# Mutating a nanobody against an NTF2 family protein

The surface covered by this nanobody takes in one face of a helix, several strands and a short loop on a nuclear transport factor 2 (NTF2) family protein from Actinomycetes. All structures and outcomes here were computed with a model, and none was measured.

Target sequence, possibly one domain of the protein: MTDHSTPQDSTTAGGLFGGGGHVGGGATGGTRAAAHTGPDTDTAIVAARSAQLYYRYARAVDDHDYEALRAMVTDDVKMTRADGTREGVEAFLDVYRAFTAQAIPSSKHVVTNILATRAAAGEIHTQAYFEASMFGVESTRVIVGHYDDIHVERDGRLLLAHKIITVDRVLTLPAAEASYVNVGSTAAADGADA

Starting nanobody: QVQLVESGGGLVQPGGSLRLSCAASGFTISRRAMSWVRQAPGEGFEWVSSIVGNIIFYDGDSAKGRFTTSRDDAKNTLYLQMSNLQPEDTGVYYCATSDDGWLPWVPTSWGQGTQVTVSS

On the target, the helix includes D94 to Q102, and the A82–D83 loop links strands bearing R81 and R86. Other strands contribute M134, R141, I143, V167 and V170. Numbering is sequential along each chain, without antibody conventions.

Each design was built on the baseline, the best sequence so far. The model could not place the starting nanobody confidently, so its contacts were unknown.

## Design 1: W102→F

A smaller aromatic ring replaced the tryptophan in the binder's CDR3 loop. By the model, the design was about as likely to bind as the baseline, which was retained. Its position on the target remained uncertain.

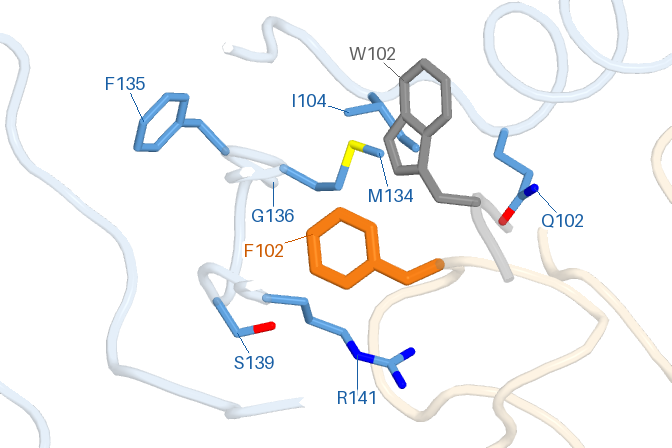
W102→F near target Q102, M134 and R141, with the old side chain gray, the new one orange and target residues blue. Each close-up shows one of several predicted models, with close polar atoms joined by dashes; the discussion ignores those that don't recur across predictions.

## Design 2: S30→T + W102→F + L103→N

The same phenylalanine was joined by an extra methyl group in CDR1 and a polar replacement for the CDR3 leucine. Binding became less likely, by the model, and no reliable pose emerged. Since W102→F alone had been neutral, suspicion fell on the other mutations.

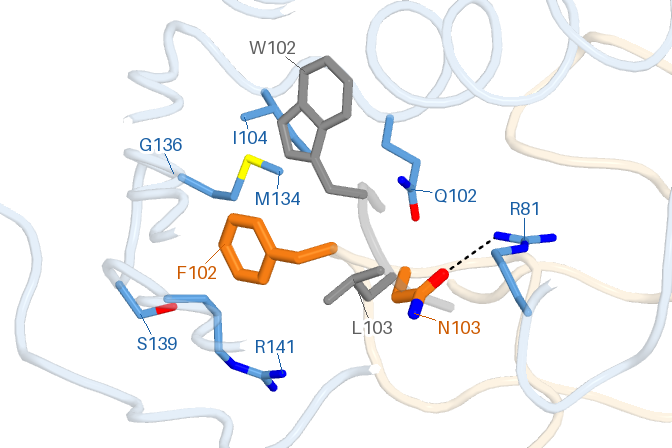
W102→F and L103→N with target R81, Q102, M134 and R141.

## Design 3: R32→K + W102→N + W105→T

CDR1 kept its positive charge while both CDR3 tryptophans became small and polar. The model judged this design less likely to bind. Losing aromatic surface may have mattered, but there was no dependable complex in which to check.

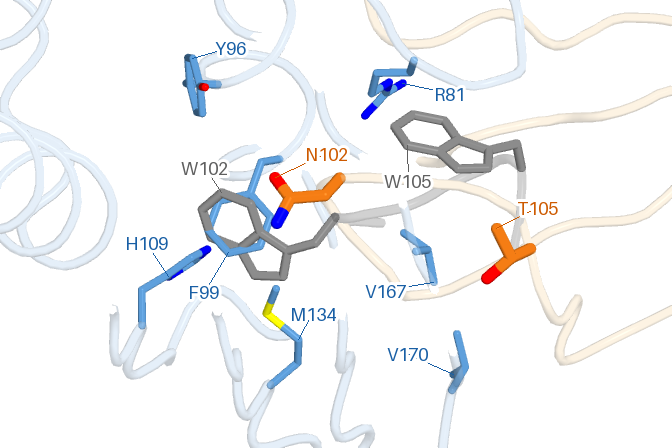
W102→N and W105→T with target R81, F99, M134 and V167.

## Design 4: G53→T + N54→V + L103→E

Two β-branched residues entered CDR2, and CDR3 gained a negative charge. This combination was less likely to bind, by the model. It also lacked a settled pose, leaving the cause open.

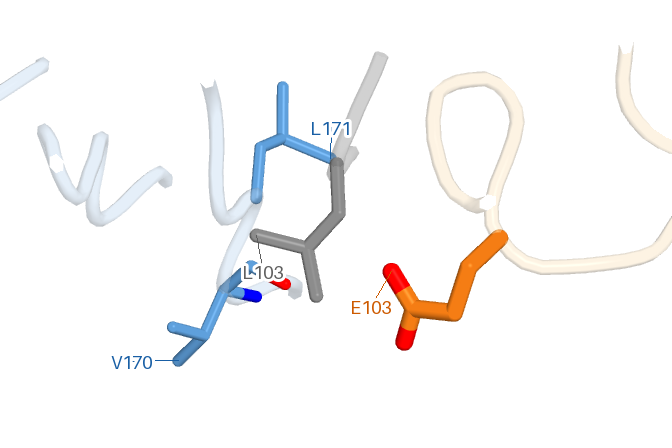
L103→E near target V170 and L171, with the old binder superposed on the new pose.

## Design 5: W105→R

Arginine alone replaced a CDR3 tryptophan. The predicted likelihood of binding fell. Although the binder remained unplaced, the single change suggested that this position suited an aromatic ring better than a flexible cation.

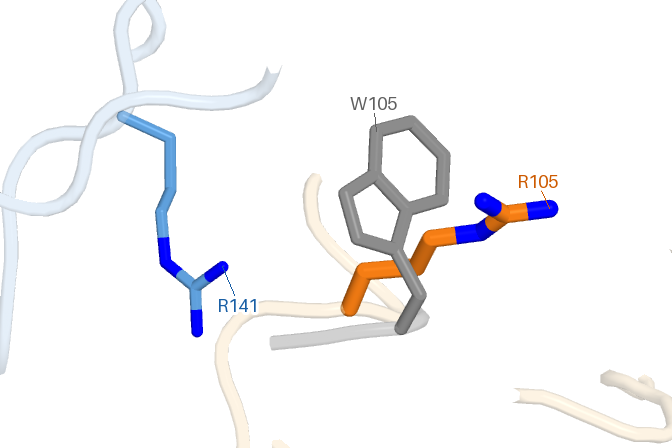
W105→R near target R141, with the old binder superposed on the new pose.

## Design 6: I55→L + P104→R + P107→G

A conservative CDR2 swap accompanied the removal of both CDR3 prolines. By the model, the result was less likely to bind. A floppier loop was one possible cause, though no trustworthy contacts were available to support it.

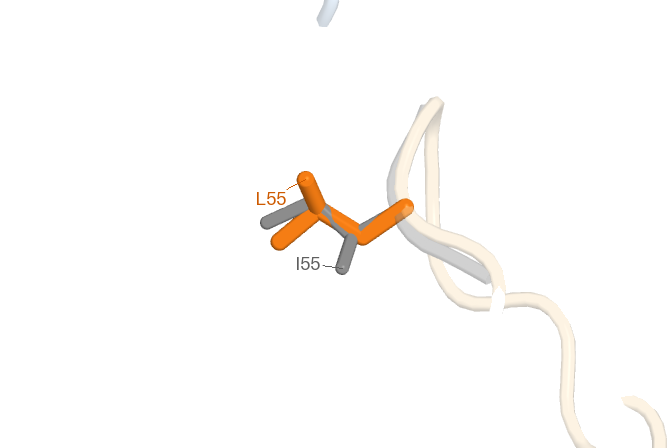
I55→L, with no target residue close enough to draw.

## Design 7: W102→L + T108→W

CDR3 lost a tryptophan at one position and gained one further along. The modelled chance of binding was essentially unchanged, and the pose stayed unresolved. The starting sequence remained the baseline.

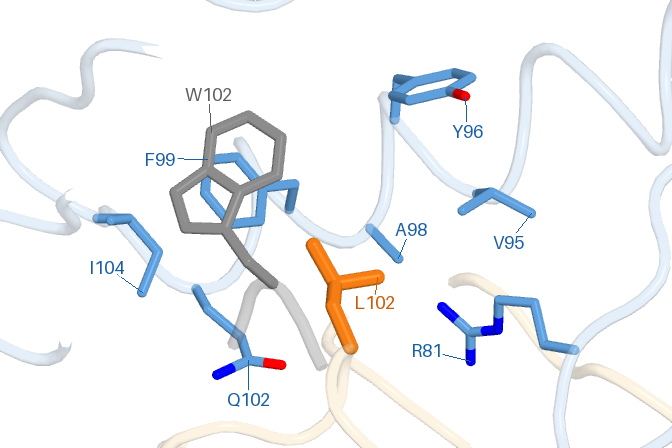
W102→L with target R81, V95, F99 and Q102.

## Design 8: F57→Q

A phenylalanine in CDR2 gave way to glutamine. The design was far more likely to bind, by the model, and became the baseline.

A defined complex now appeared. Binder Q57 formed a hydrogen bond to the backbone of target D94, while its own backbone bonded to target R86. An amide can both donate and accept hydrogen bonds, which a phenyl ring cannot, and this probably suited the polar gap between helix and strand.

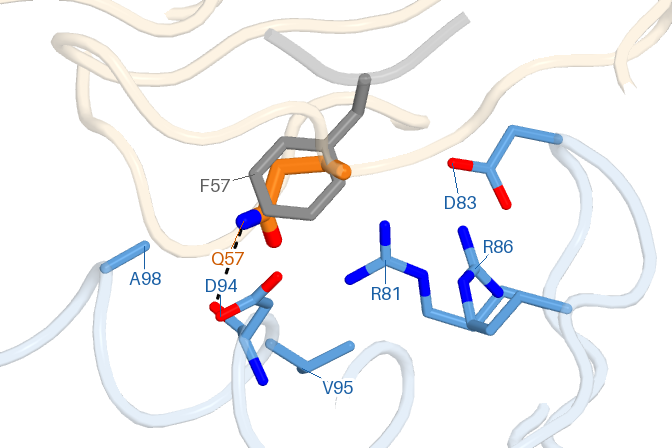
F57→Q with target R81, R86, D94 and V95.

## Design 9: Y58→F

Binder Y58, in CDR2, lay along target D83, G84, T85 and R86 and hydrogen-bonded to the D83 backbone. The mutation removed its hydroxyl. The model rated the design far less likely to bind.

The binder shifted, F58 kept no consistent contact, and Q57 exchanged its earlier bonds for a different one to target R86. In this baseline, the hydroxyl apparently helped hold CDR2 in place.

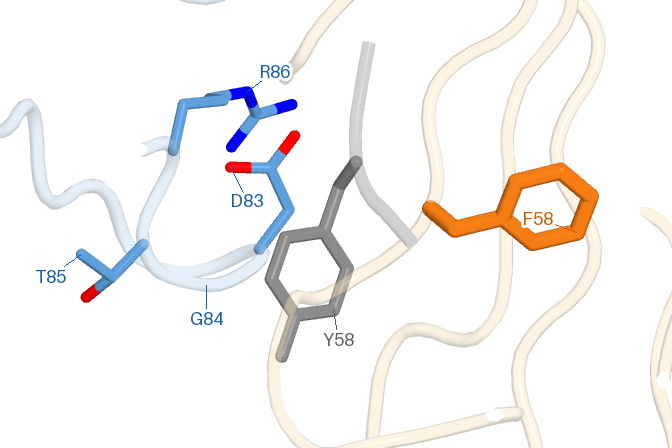
Y58→F beside target D83, G84, T85 and R86.

## Design 10: Y58→R + L103→N

Arginine replaced the same tyrosine, and asparagine replaced binder L103, which had rested on target I143. Binding was far less likely, by the model, and the defined pose was lost. Either mutation could have been responsible: one put a positive charge near target R86, and the other removed a hydrophobic contact.

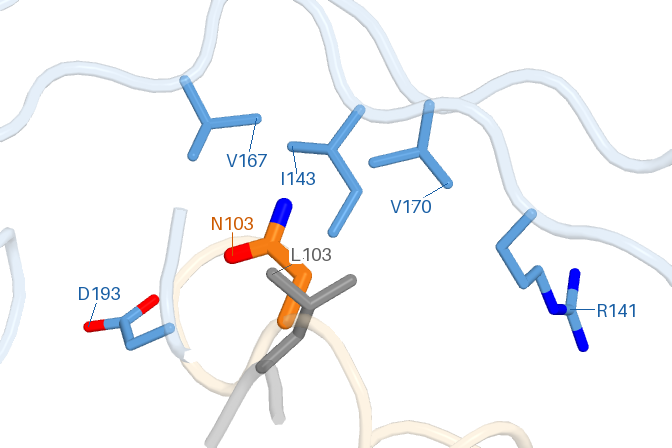
L103→N with target R141, I143, V167 and V170.

## Design 11: V52→K

Binder V52, in CDR2, sat against A98 and Q102 of the target helix. With lysine there, the design was far less likely to bind, and the model could no longer place it reliably. A long, charged side chain probably did not fit where the compact valine had.

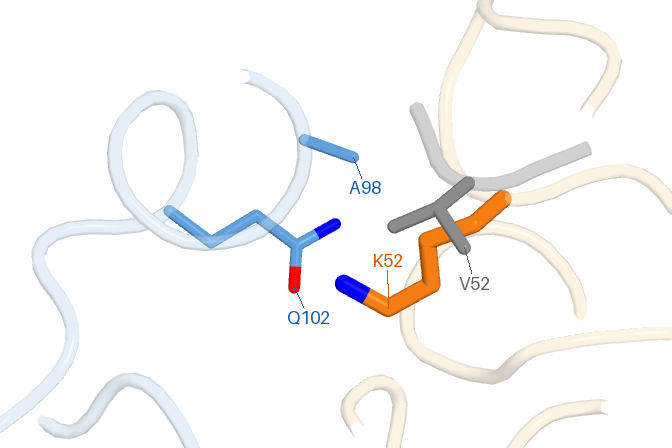
V52→K beside target A98 and Q102.

## Design 12: I56→V + Y58→P + W102→L

Binder I56 had only grazed target D94, Y58 had covered the D83–R86 stretch, and W102 had leaned on target F99 and M134. Replacing all three made binding far less likely, by the model. No convincing pose survived. Proline removed the ring at 58 and may have distorted the backbone, but its effect was not isolated.

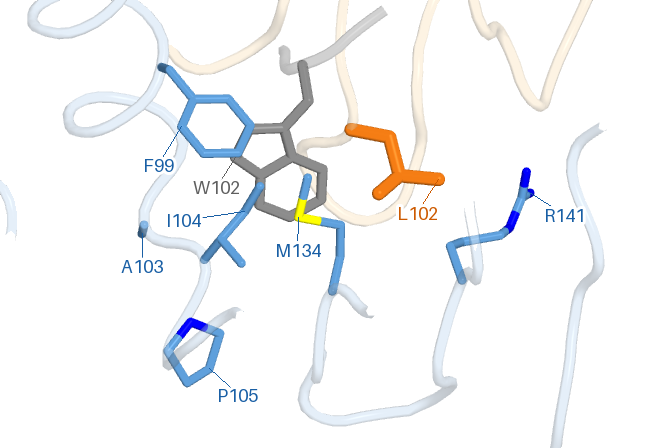
W102→L with target F99, M134 and R141.

## Design 13: Y58→G + L103→F

Binder Y58 lost the side chain that lay along target D83–R86, while L103, against target I143, was enlarged. The predicted chance of binding dropped sharply.

In a shifted pose, G58 only brushed target R86. F103 reached both I143 and V167, and binder D99 formed a salt bridge with target R141. These gains seemingly could not make up for the missing ring.

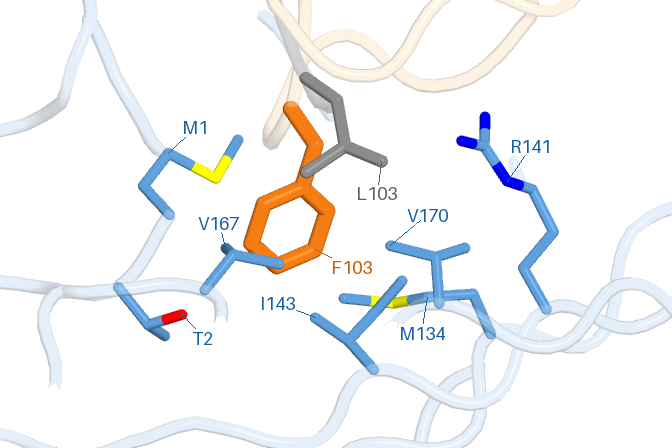
L103→F with target R141, I143, V167 and V170.

## Design 14: R32→W + G101→V

Binder R32, in CDR1, lightly touched target Q102, and G101, in CDR3, bonded to it through the backbone. The double mutant was more likely to bind, by the model, and became the baseline.

V101 now packed against target Q102, and the backbone of binder S30 gained a hydrogen bond to that residue. W32 remained peripheral. Valine may have filled space beside the helix, although neither mutation was tested alone.

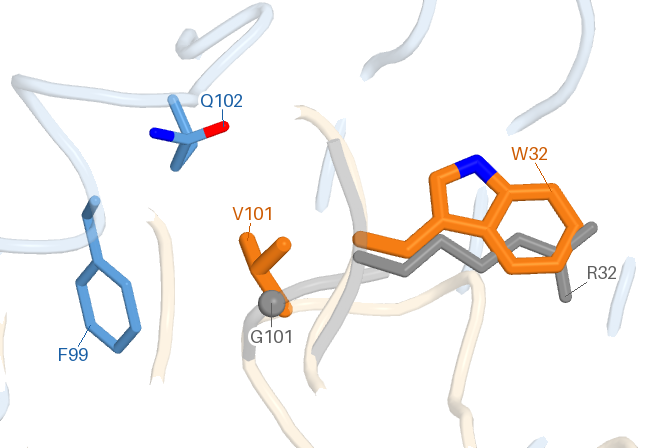
R32→W and G101→V with target F99 and Q102.

## Design 15: A33→L + Y58→F + P104→A

Binder A33, in CDR1, had no lasting contact, and P104, in CDR3, rested on target R81. Y58 still covered D83–R86, now without its hydrogen bond. By the model, the three mutations made binding more likely, and all were carried forward.

F58 lay on target D83, G84 and R86, while L33 skimmed Q102 and A104 skimmed R81 and D83. Binder Q57 gave up its D94 bond but bonded to R81 and packed on A98, and V52 reached target A101. The S30 bond was lost. CDR2 seemed to have resettled against the helix, with a mutation that had been costly in Design 9 now part of an improvement.

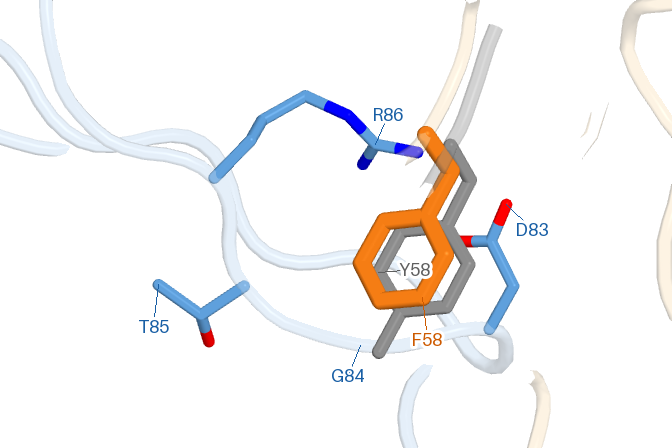
Y58→F with target D83, G84, T85 and R86.

## Design 16: R31→W + W102→N + W105→Q

Binder R31 hydrogen-bonded to the backbone of target A101. W102 covered target F99, R141, I143 and V170, and W105 covered R81, A82, D83 and V167. With all three replaced, the model found binding far less likely and gave no reliable pose. Small amides probably could not substitute for two broad rings, though losing R31 may also have contributed.

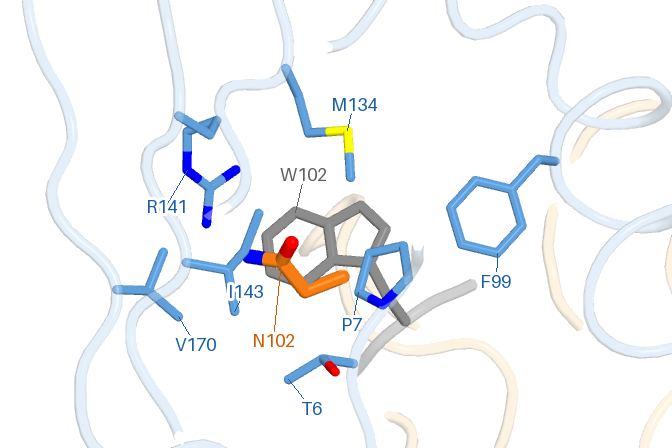
W102→N superposed on the earlier pose, with target F99, R141, I143 and V170.

## Design 17: F58→Y

The hydroxyl was restored to binder F58, which lay against target D83, G84 and R86. This design was far less likely to bind, by the model.

Y58 touched T85 again but did not recover its hydrogen bond. Binder Q57 regained its D94 bond, yet Q57 and V52 lost their packing on target A98 and A101, respectively, and binder D99 lost a backbone bond to target Q102. These small changes did not fully explain so large a fall. Together with Design 9, the result showed that the preferred ring depended on the rest of the binder.

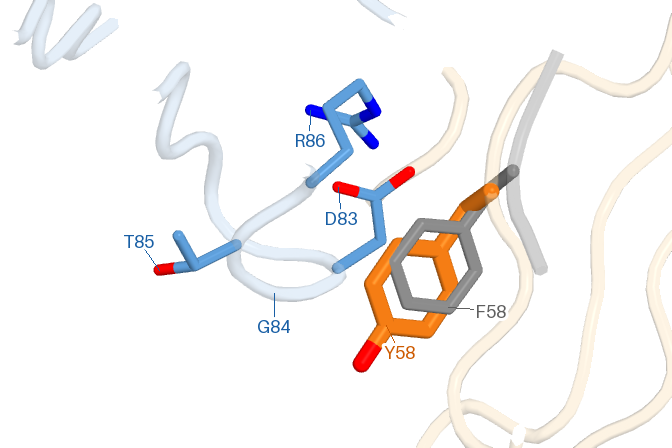
F58→Y beside target D83, G84, T85 and R86.

## Design 18: L33→V + D100→S + W105→F

Binder L33 made slight contact with target Q102, D100 formed a salt bridge with R141, and W105 spanned R81–D83 and V167. Shrinking all three left the design less likely to bind, by the model.

V33 and F105 kept the same partners. S100 touched target M134, and binder D99 took over the salt bridge. However, Q57 lost its R81 bond, and V52 and V101 lost some helix packing. A looser overall fit was plausible, but no single mutation could be blamed.

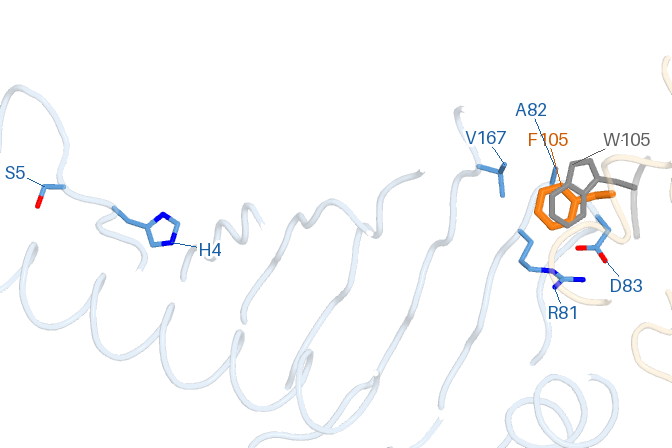
W105→F with target R81, A82, D83 and V167.

## What the predictions favor

Design 15 was the best overall, carrying R32→W + A33→L + F57→Q + Y58→F + G101→V + P104→A. By the model, it had a confident interface and was far more likely to bind than the starting nanobody.

Final sequence: QVQLVESGGGLVQPGGSLRLSCAASGFTISRWLMSWVRQAPGEGFEWVSSIVGNIIQFDGDSAKGRFTTSRDDAKNTLYLQMSNLQPEDTGVYYCATSDDVWLAWVPTSWGQGTQVTVSS

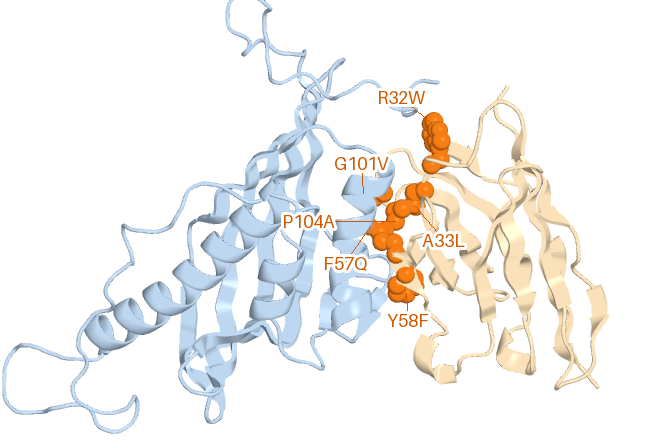
The final complex, with the target pale blue, the binder pale orange and side chains that differ from the start as orange spheres.

The predictions favored glutamine at binder position 57, the only mutation to improve a design by itself. It ended up bonding to target R81, R86 and the V95 backbone. Position 58 needed an aromatic ring along target D83–R86, with phenylalanine preferred in the final sequence and tyrosine in an earlier one.

Compact hydrophobic residues, binder V52, I55 and V101, covered the target helix. Binder W102, L103 and W105 covered the patch around target F99, I143, V167 and V170, while binder D100 paired with target R141. Support for these CDR3 residues came mostly from contacts and combined mutations.

The predictions argued against lysine at binder position 52, arginine at 105, losing the ring at 58, and polar replacements across the hydrophobic residues of CDR3.